An arginine in a loop of the target, a PqqD family protein from unclassified Candidatus Latescibacteria, stands out for the way it hydrogen bonds along the backbone of the starting nanobody's CDR3. All structures here are generated by a model, and every effect on binding is predicted from them rather than measured.

Target sequence: MLRKKIRISREQMLGSRPVRNQVLEWKRKDNKVLIVFRRKQSKSIGFLSKIFHIPEKKVVELDSLGARVWQMCDGQHTVEKMIEALVAENKLEYKEAEVALVQFLKTLAQKRMIAFQVPTQRPRKFESAEDK

Starting nanobody: EVQLVESGGGLVQPGGSLRLSCAASGSILRSYPTAWYRQAPGKGRELVAGITPGGSTVYADSVKGRFTISRDNAKNTLYLQMNSLRPEDTAVYYCAFEDGDEEGEPLILYWGQGTLVTVSS

The two are predicted to dock like this:
């Protein structure tokens, strides 16, 4: 690949909707989340950028805060909404919550456990207006 | 600016066929992994089929043998040929590309606005 990395703005990050990789098995246990890593045959697909290094450890546990974040990564919550939820639930300052959450989400996305979903713009074009 | 514009959705009978198109900006198809995702009512978006810049393809098990992803780099267009359609294939279909294929980069999915496919039941 010889392309430059597409940069996203803070506004694009806040409006993005994190989504869990569908190939990861996980379950809720009390206020925690257990994520199960398996070496699988190709029975299902998640992201094209697959997890290249499957950990030997079979189970990873997220504490109550990480579990709450993981559960909100359902593709339906914007990062902004997730920050607001954490602020309200934990009496955090908004900027503190934003920095911590975005850093955690980036780590998950680097590991291909989630992806940030960013909508593209569809500006009206003259040619598009003629497509009727 | 990055653009993805899907077209070709519509109403089709079970067992029928439909071809979706996605007009993509610039060199996206040559530069990034691209894919079709779908979202049925009340469900999350799921990967249907993908193609890498090098031409390798992947498919969800539920569509293997029925759907074919392809591209035309000269026209900057990604296609999804859908055959033997079932009511369960009813969804909004989205064209997407993935940025973050380098180690250490957060994975970002860029999405179009979608095109509705309805398979009558």

Numbering is sequential along each chain, not by an antibody scheme. Mutations are always in the binder, and each mutant is made from and compared with the template, the best design so far.

Q: What does L107F+L109I do in CDR3?

A: It is predicted to weaken binding. Both positions keep their backbone hydrogen bonds to the target, but F107 loses leucine's contact with target S49, and I109 trades target Q117 for A115. Binder D99 also loses its hydrogen bond to target I6. Either mutation could be responsible.

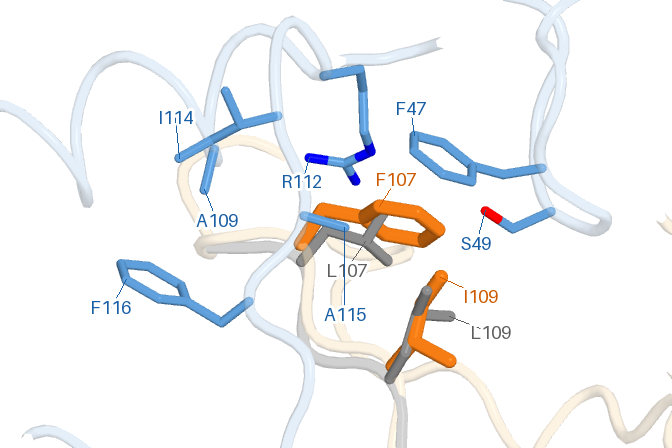
L107F+L109I, with old side chains gray, new ones orange, and target residues including F47, S49 and A115 blue. Dashes in these pictures mark polar contacts in a single prediction; the text counts only contacts that most of the models share.

Q: How does P106R in CDR3 fare?

A: It is computed to be strongly unfavorable. P106 rests against target K106, Q110 and F116, and the mutant has no reliable pose. Proline's compact, rigid ring may help shape the loop for this surface.

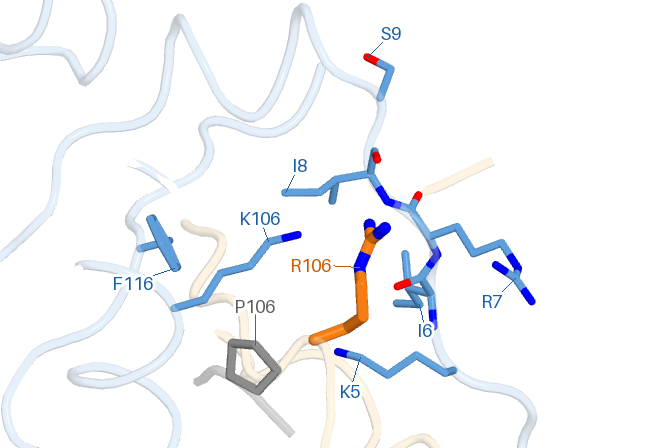
P106R laid onto the template's pose, near target I8, K106 and F116.

Q: What if Y110F removes a hydroxyl from CDR3?

A: Binding is predicted to weaken greatly. Y110 lies against target I6, I8 and V118, while the mutant cannot be placed with confidence. Phenylalanine should suit such nonpolar neighbors, so the contacts do not explain this.

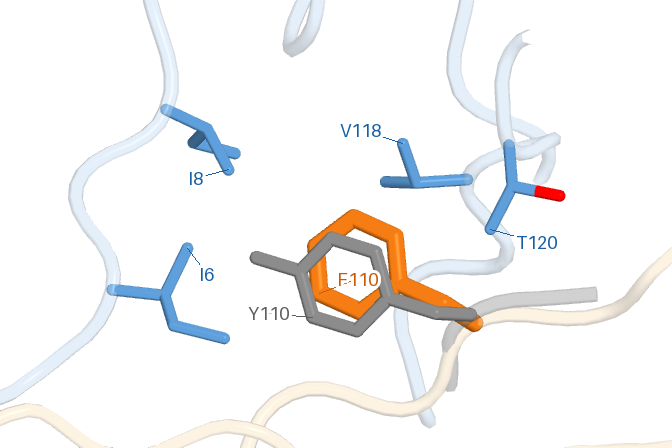
Y110F overlaid on the template's pose, with target I6, I8 and V118.

Q: And changing both positions, with P106Y+Y110Q?

A: The pair is computed to be highly unfavorable, and no dependable pose emerges. It replaces the proline beside target F116 and the aromatic ring beside target I6, I8 and V118, plausibly disturbing both loop shape and nonpolar packing.

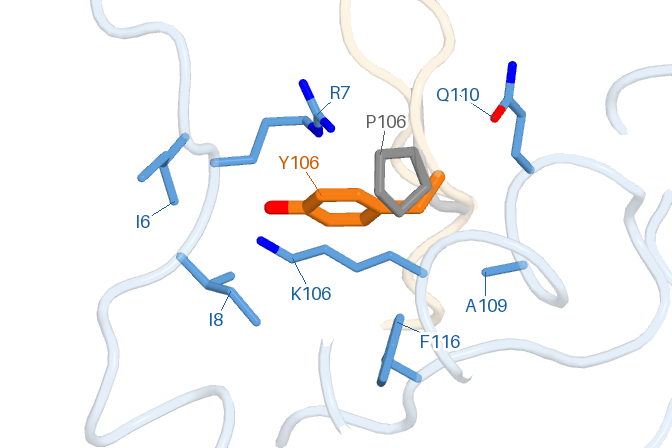
P106Y with target K106, Q110 and F116.

Q: What comes of P53L+I108P, in CDR2 and CDR3?

A: It is predicted to weaken binding sharply, leaving the pose uncertain. P53 has no lasting target contact, whereas I108 touches target I8, F116 and V118. Proline at 108 may distort the stretch that pairs with the target's strand, though its effect is not isolated.

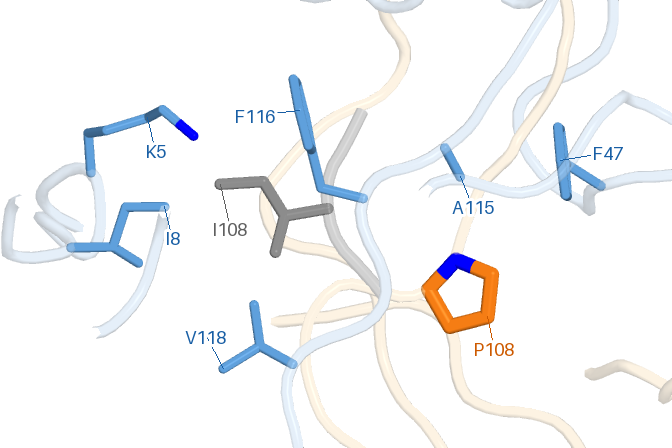
I108P laid onto the template's pose, beside target I8, F116 and V118.

Q: How does G50E in CDR2 affect binding?

A: The change is computed to be very unfavorable. G50 only grazes target L48, and the mutant finds no convincing pose. A charged side chain may fit poorly beside that nonpolar residue.

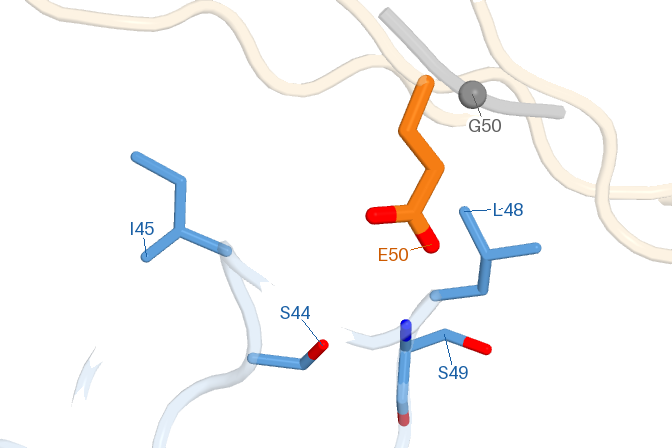
G50E near target I45, L48 and S49.

Q: What about A35I+L109V, in CDR1 and CDR3?

A: This mutant is predicted to weaken binding. Position 35 loses its faint touch on target L48, and V109 keeps its backbone bonds but leaves target Q117, perhaps because valine is shorter. Contacts from binder S31, P33 and L47 to target R3, L48 and I45 also disappear.

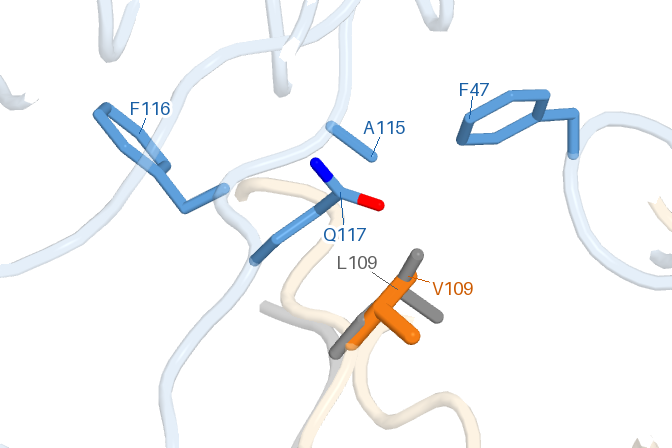
L109V with target A115, F116 and Q117.

Q: What is the effect of V58F+G104N, in CDR2 and CDR3?

A: Predicted binding is about the same, so the template stays. F58 settles against target L48, which valine only brushed, and N104 retains the backbone bond to target Q110. Gains and losses elsewhere may cancel: binder W111, for instance, picks up target P119 but loses its hydrogen bond to Q117.

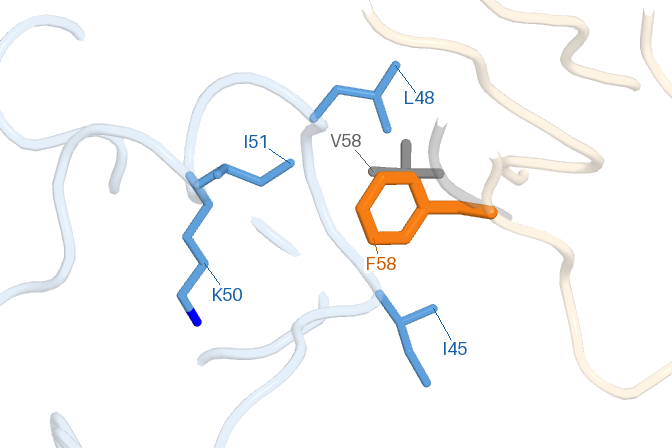
V58F beside target I45 and L48.

Q: What happens with Y32H in CDR1?

A: It is predicted to strengthen binding and becomes the template. Y32 leans on target R3 and I6, whereas H32 makes no persistent contact, and binder S31 loses its backbone bond to R3. These losses do not explain the gain.

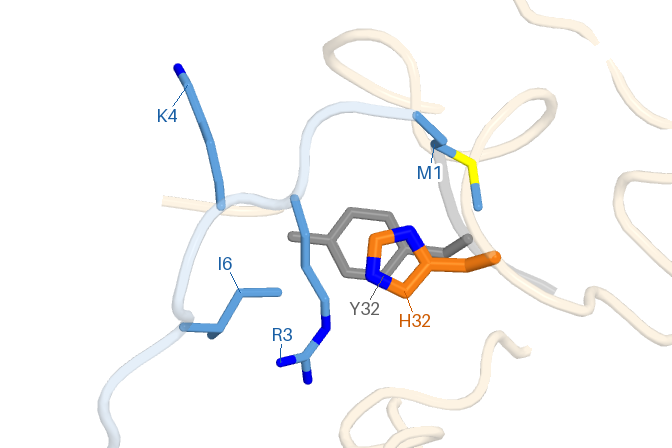
Y32H near target R3, K4 and I6.

Q: How does D99Y+E105D in CDR3 compare?

A: The pair is computed to be favorable and is carried forward. In the template, D99 simply touches target I6; Y99 also hydrogen bonds to its backbone. D105 preserves the backbone bond to target R112. Binder V2 gains target I6, while binder I108 loses target F116. Fuller engagement of I6 may help, but neither mutation is tested alone.

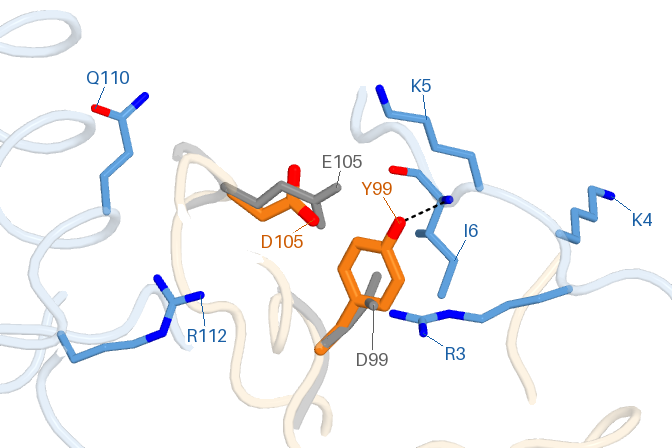
D99Y+E105D with target K5, I6 and R112.

Q: What follows from D105N+L107P in CDR3?

A: Binding is predicted to weaken severely, with no trustworthy pose. In the template, the D105 backbone bonds to target R112, and L107 nestles among target F47, S49, R112 and A115, pairing its backbone with A109 and F116. Proline lacks an amide hydrogen and probably disrupts that pairing; losing the charge at 105 may also matter.

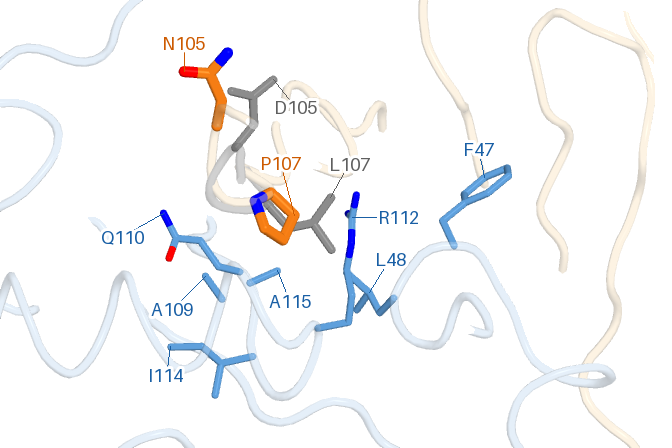
D105N+L107P with target F47, A109, R112 and A115.

Q: Where does G104M+Y110A in CDR3 lead?

A: It is computed to be unfavorable. M104 keeps the backbone bond to target Q110, but where Y110 covered target I6, V118 and T120, alanine scarcely reaches the latter two. Binder P106 also loses target A109, though binder W111 gains packing against target V118. Lost packing may contribute, yet ring size alone cannot explain position 110, given Y110F.

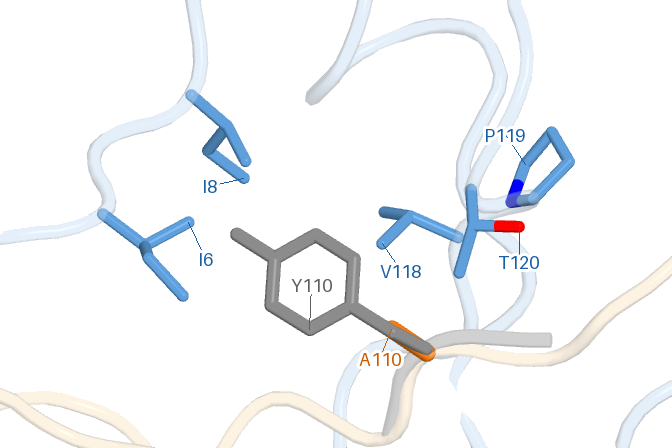
Y110A beside target I6, V118 and T120.

Q: How does H32Q+E103Y, in CDR1 and CDR3, turn out?

A: It is predicted to weaken binding greatly. Neither residue at 32 holds a target contact. In this template E103 touches target F52 and H53 and hydrogen bonds to H53, all of which Y103 gives up. That loss seems the likelier cause, even though binder I108 regains target F116.

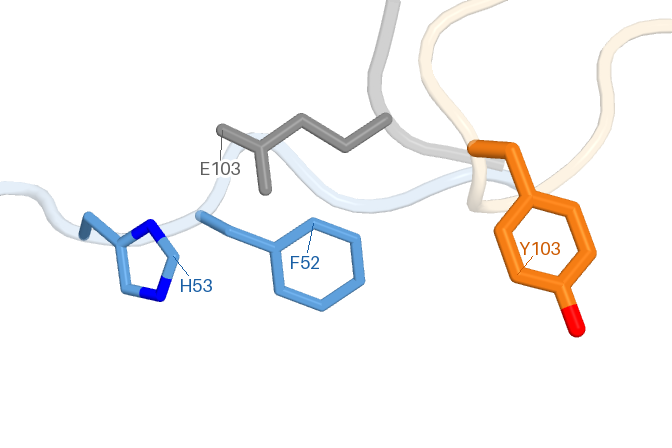
E103Y with target F52 and H53.

Q: What do the larger CDR3 side chains of Y99W+D105Y bring?

A: Together they are computed to be strongly unfavorable. W99 touches target K5 and I6 but lacks tyrosine's hydrogen bond to the I6 backbone. Y105 adds contact with target K5 and keeps its bond to R112. The missing hydrogen bond, or the loss of negative charge near these basic residues, may outweigh the extra packing.

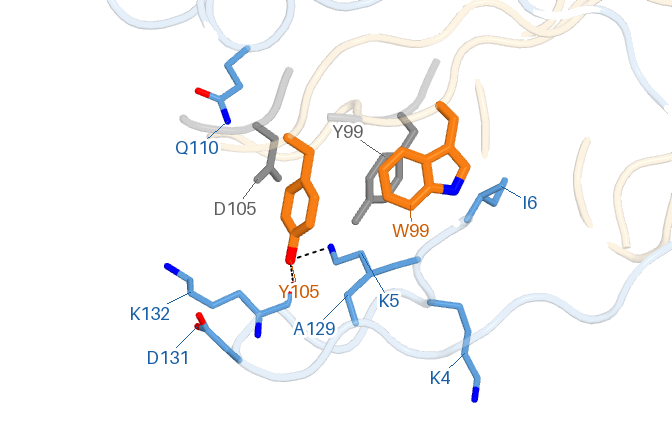
Y99W+D105Y near target K5, I6 and Q110.

Q: What results from I51T+I108F, in CDR2 and CDR3?

A: The mutant is predicted to strengthen binding and becomes the template. Position 51 skims target L48 before and after. I108 was touching only target V118, whereas F108 reaches I8, M13 and F116. The ring plausibly fills this hydrophobic patch better, although I51T may contribute.

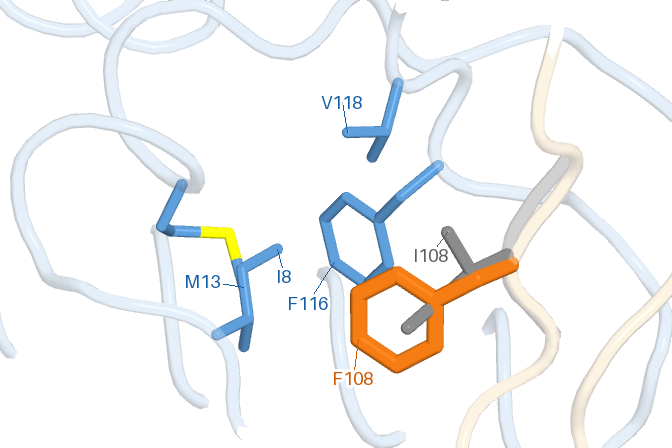
I108F among target I8, M13, F116 and V118.

Q: What does F97L+G100M do in CDR3?

A: It is computed to be highly unfavorable. L97 loses phenylalanine's contact with target I6, and M100 lies against target R112 without glycine's backbone hydrogen bond. Binder Y99 also loses target K5. Glycine may allow a turn that methionine resists, but the two mutations cannot be separated.

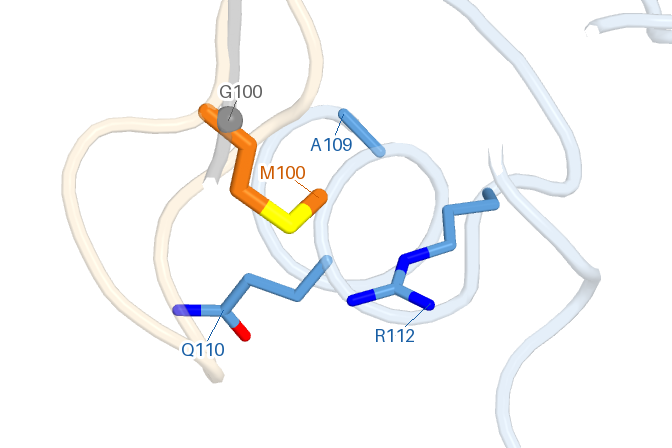
G100M with target A109, Q110 and R112.

The best design overall carries Y32H+I51T+D99Y+E105D+I108F. It has a confidently modelled interface and is predicted to bind far more strongly than the start.

Final nanobody: EVQLVESGGGLVQPGGSLRLSCAASGSILRSHPTAWYRQAPGKGRELVAGTTPGGSTVYADSVKGRFTISRDNAKNTLYLQMNSLRPEDTAVYYCAFEYGDEEGDPLFLYWGQGTLVTVSS

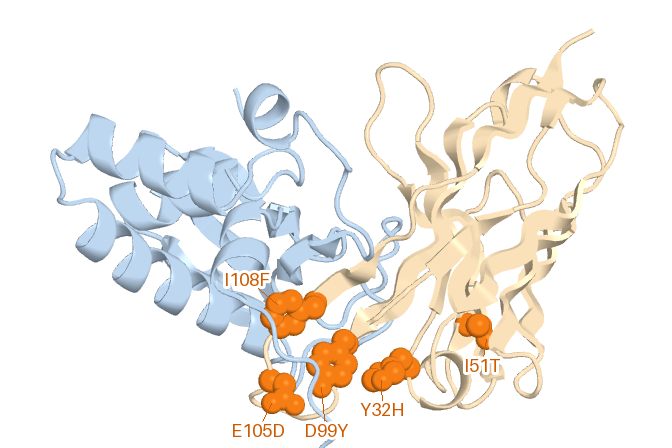
The final complex, with the target pale blue, the binder pale orange, and side chains that differ from the start as orange spheres.

For this target, the predictions favor a binder whose L107, L109 and W111 pair their backbones with the target stretch from F116 to T120. Around that pairing they favor proline at binder 106, leucines at 107 and 109, phenylalanine at 108 against target I8, M13 and F116, and specifically tyrosine at 110. Binder F97 and Y99 supply aromatic cover for target I6, with Y99 also bonding to its backbone, while histidine is preferred to tyrosine at binder 32 for reasons the contacts leave open.

On the polar side, the favored design keeps binder E98 bonded to target L48 and S49, binder E103 beside target F52, and binder G100 and an acidic residue at 105 offering their backbones to target R112. The predictions argue against glutamate at binder 50 and against replacing P106 or Y110. On the less direct evidence of paired mutations, they also discourage proline at 107 or 108, beta-branched residues at 109, and bulky side chains at 100, 103 or 105.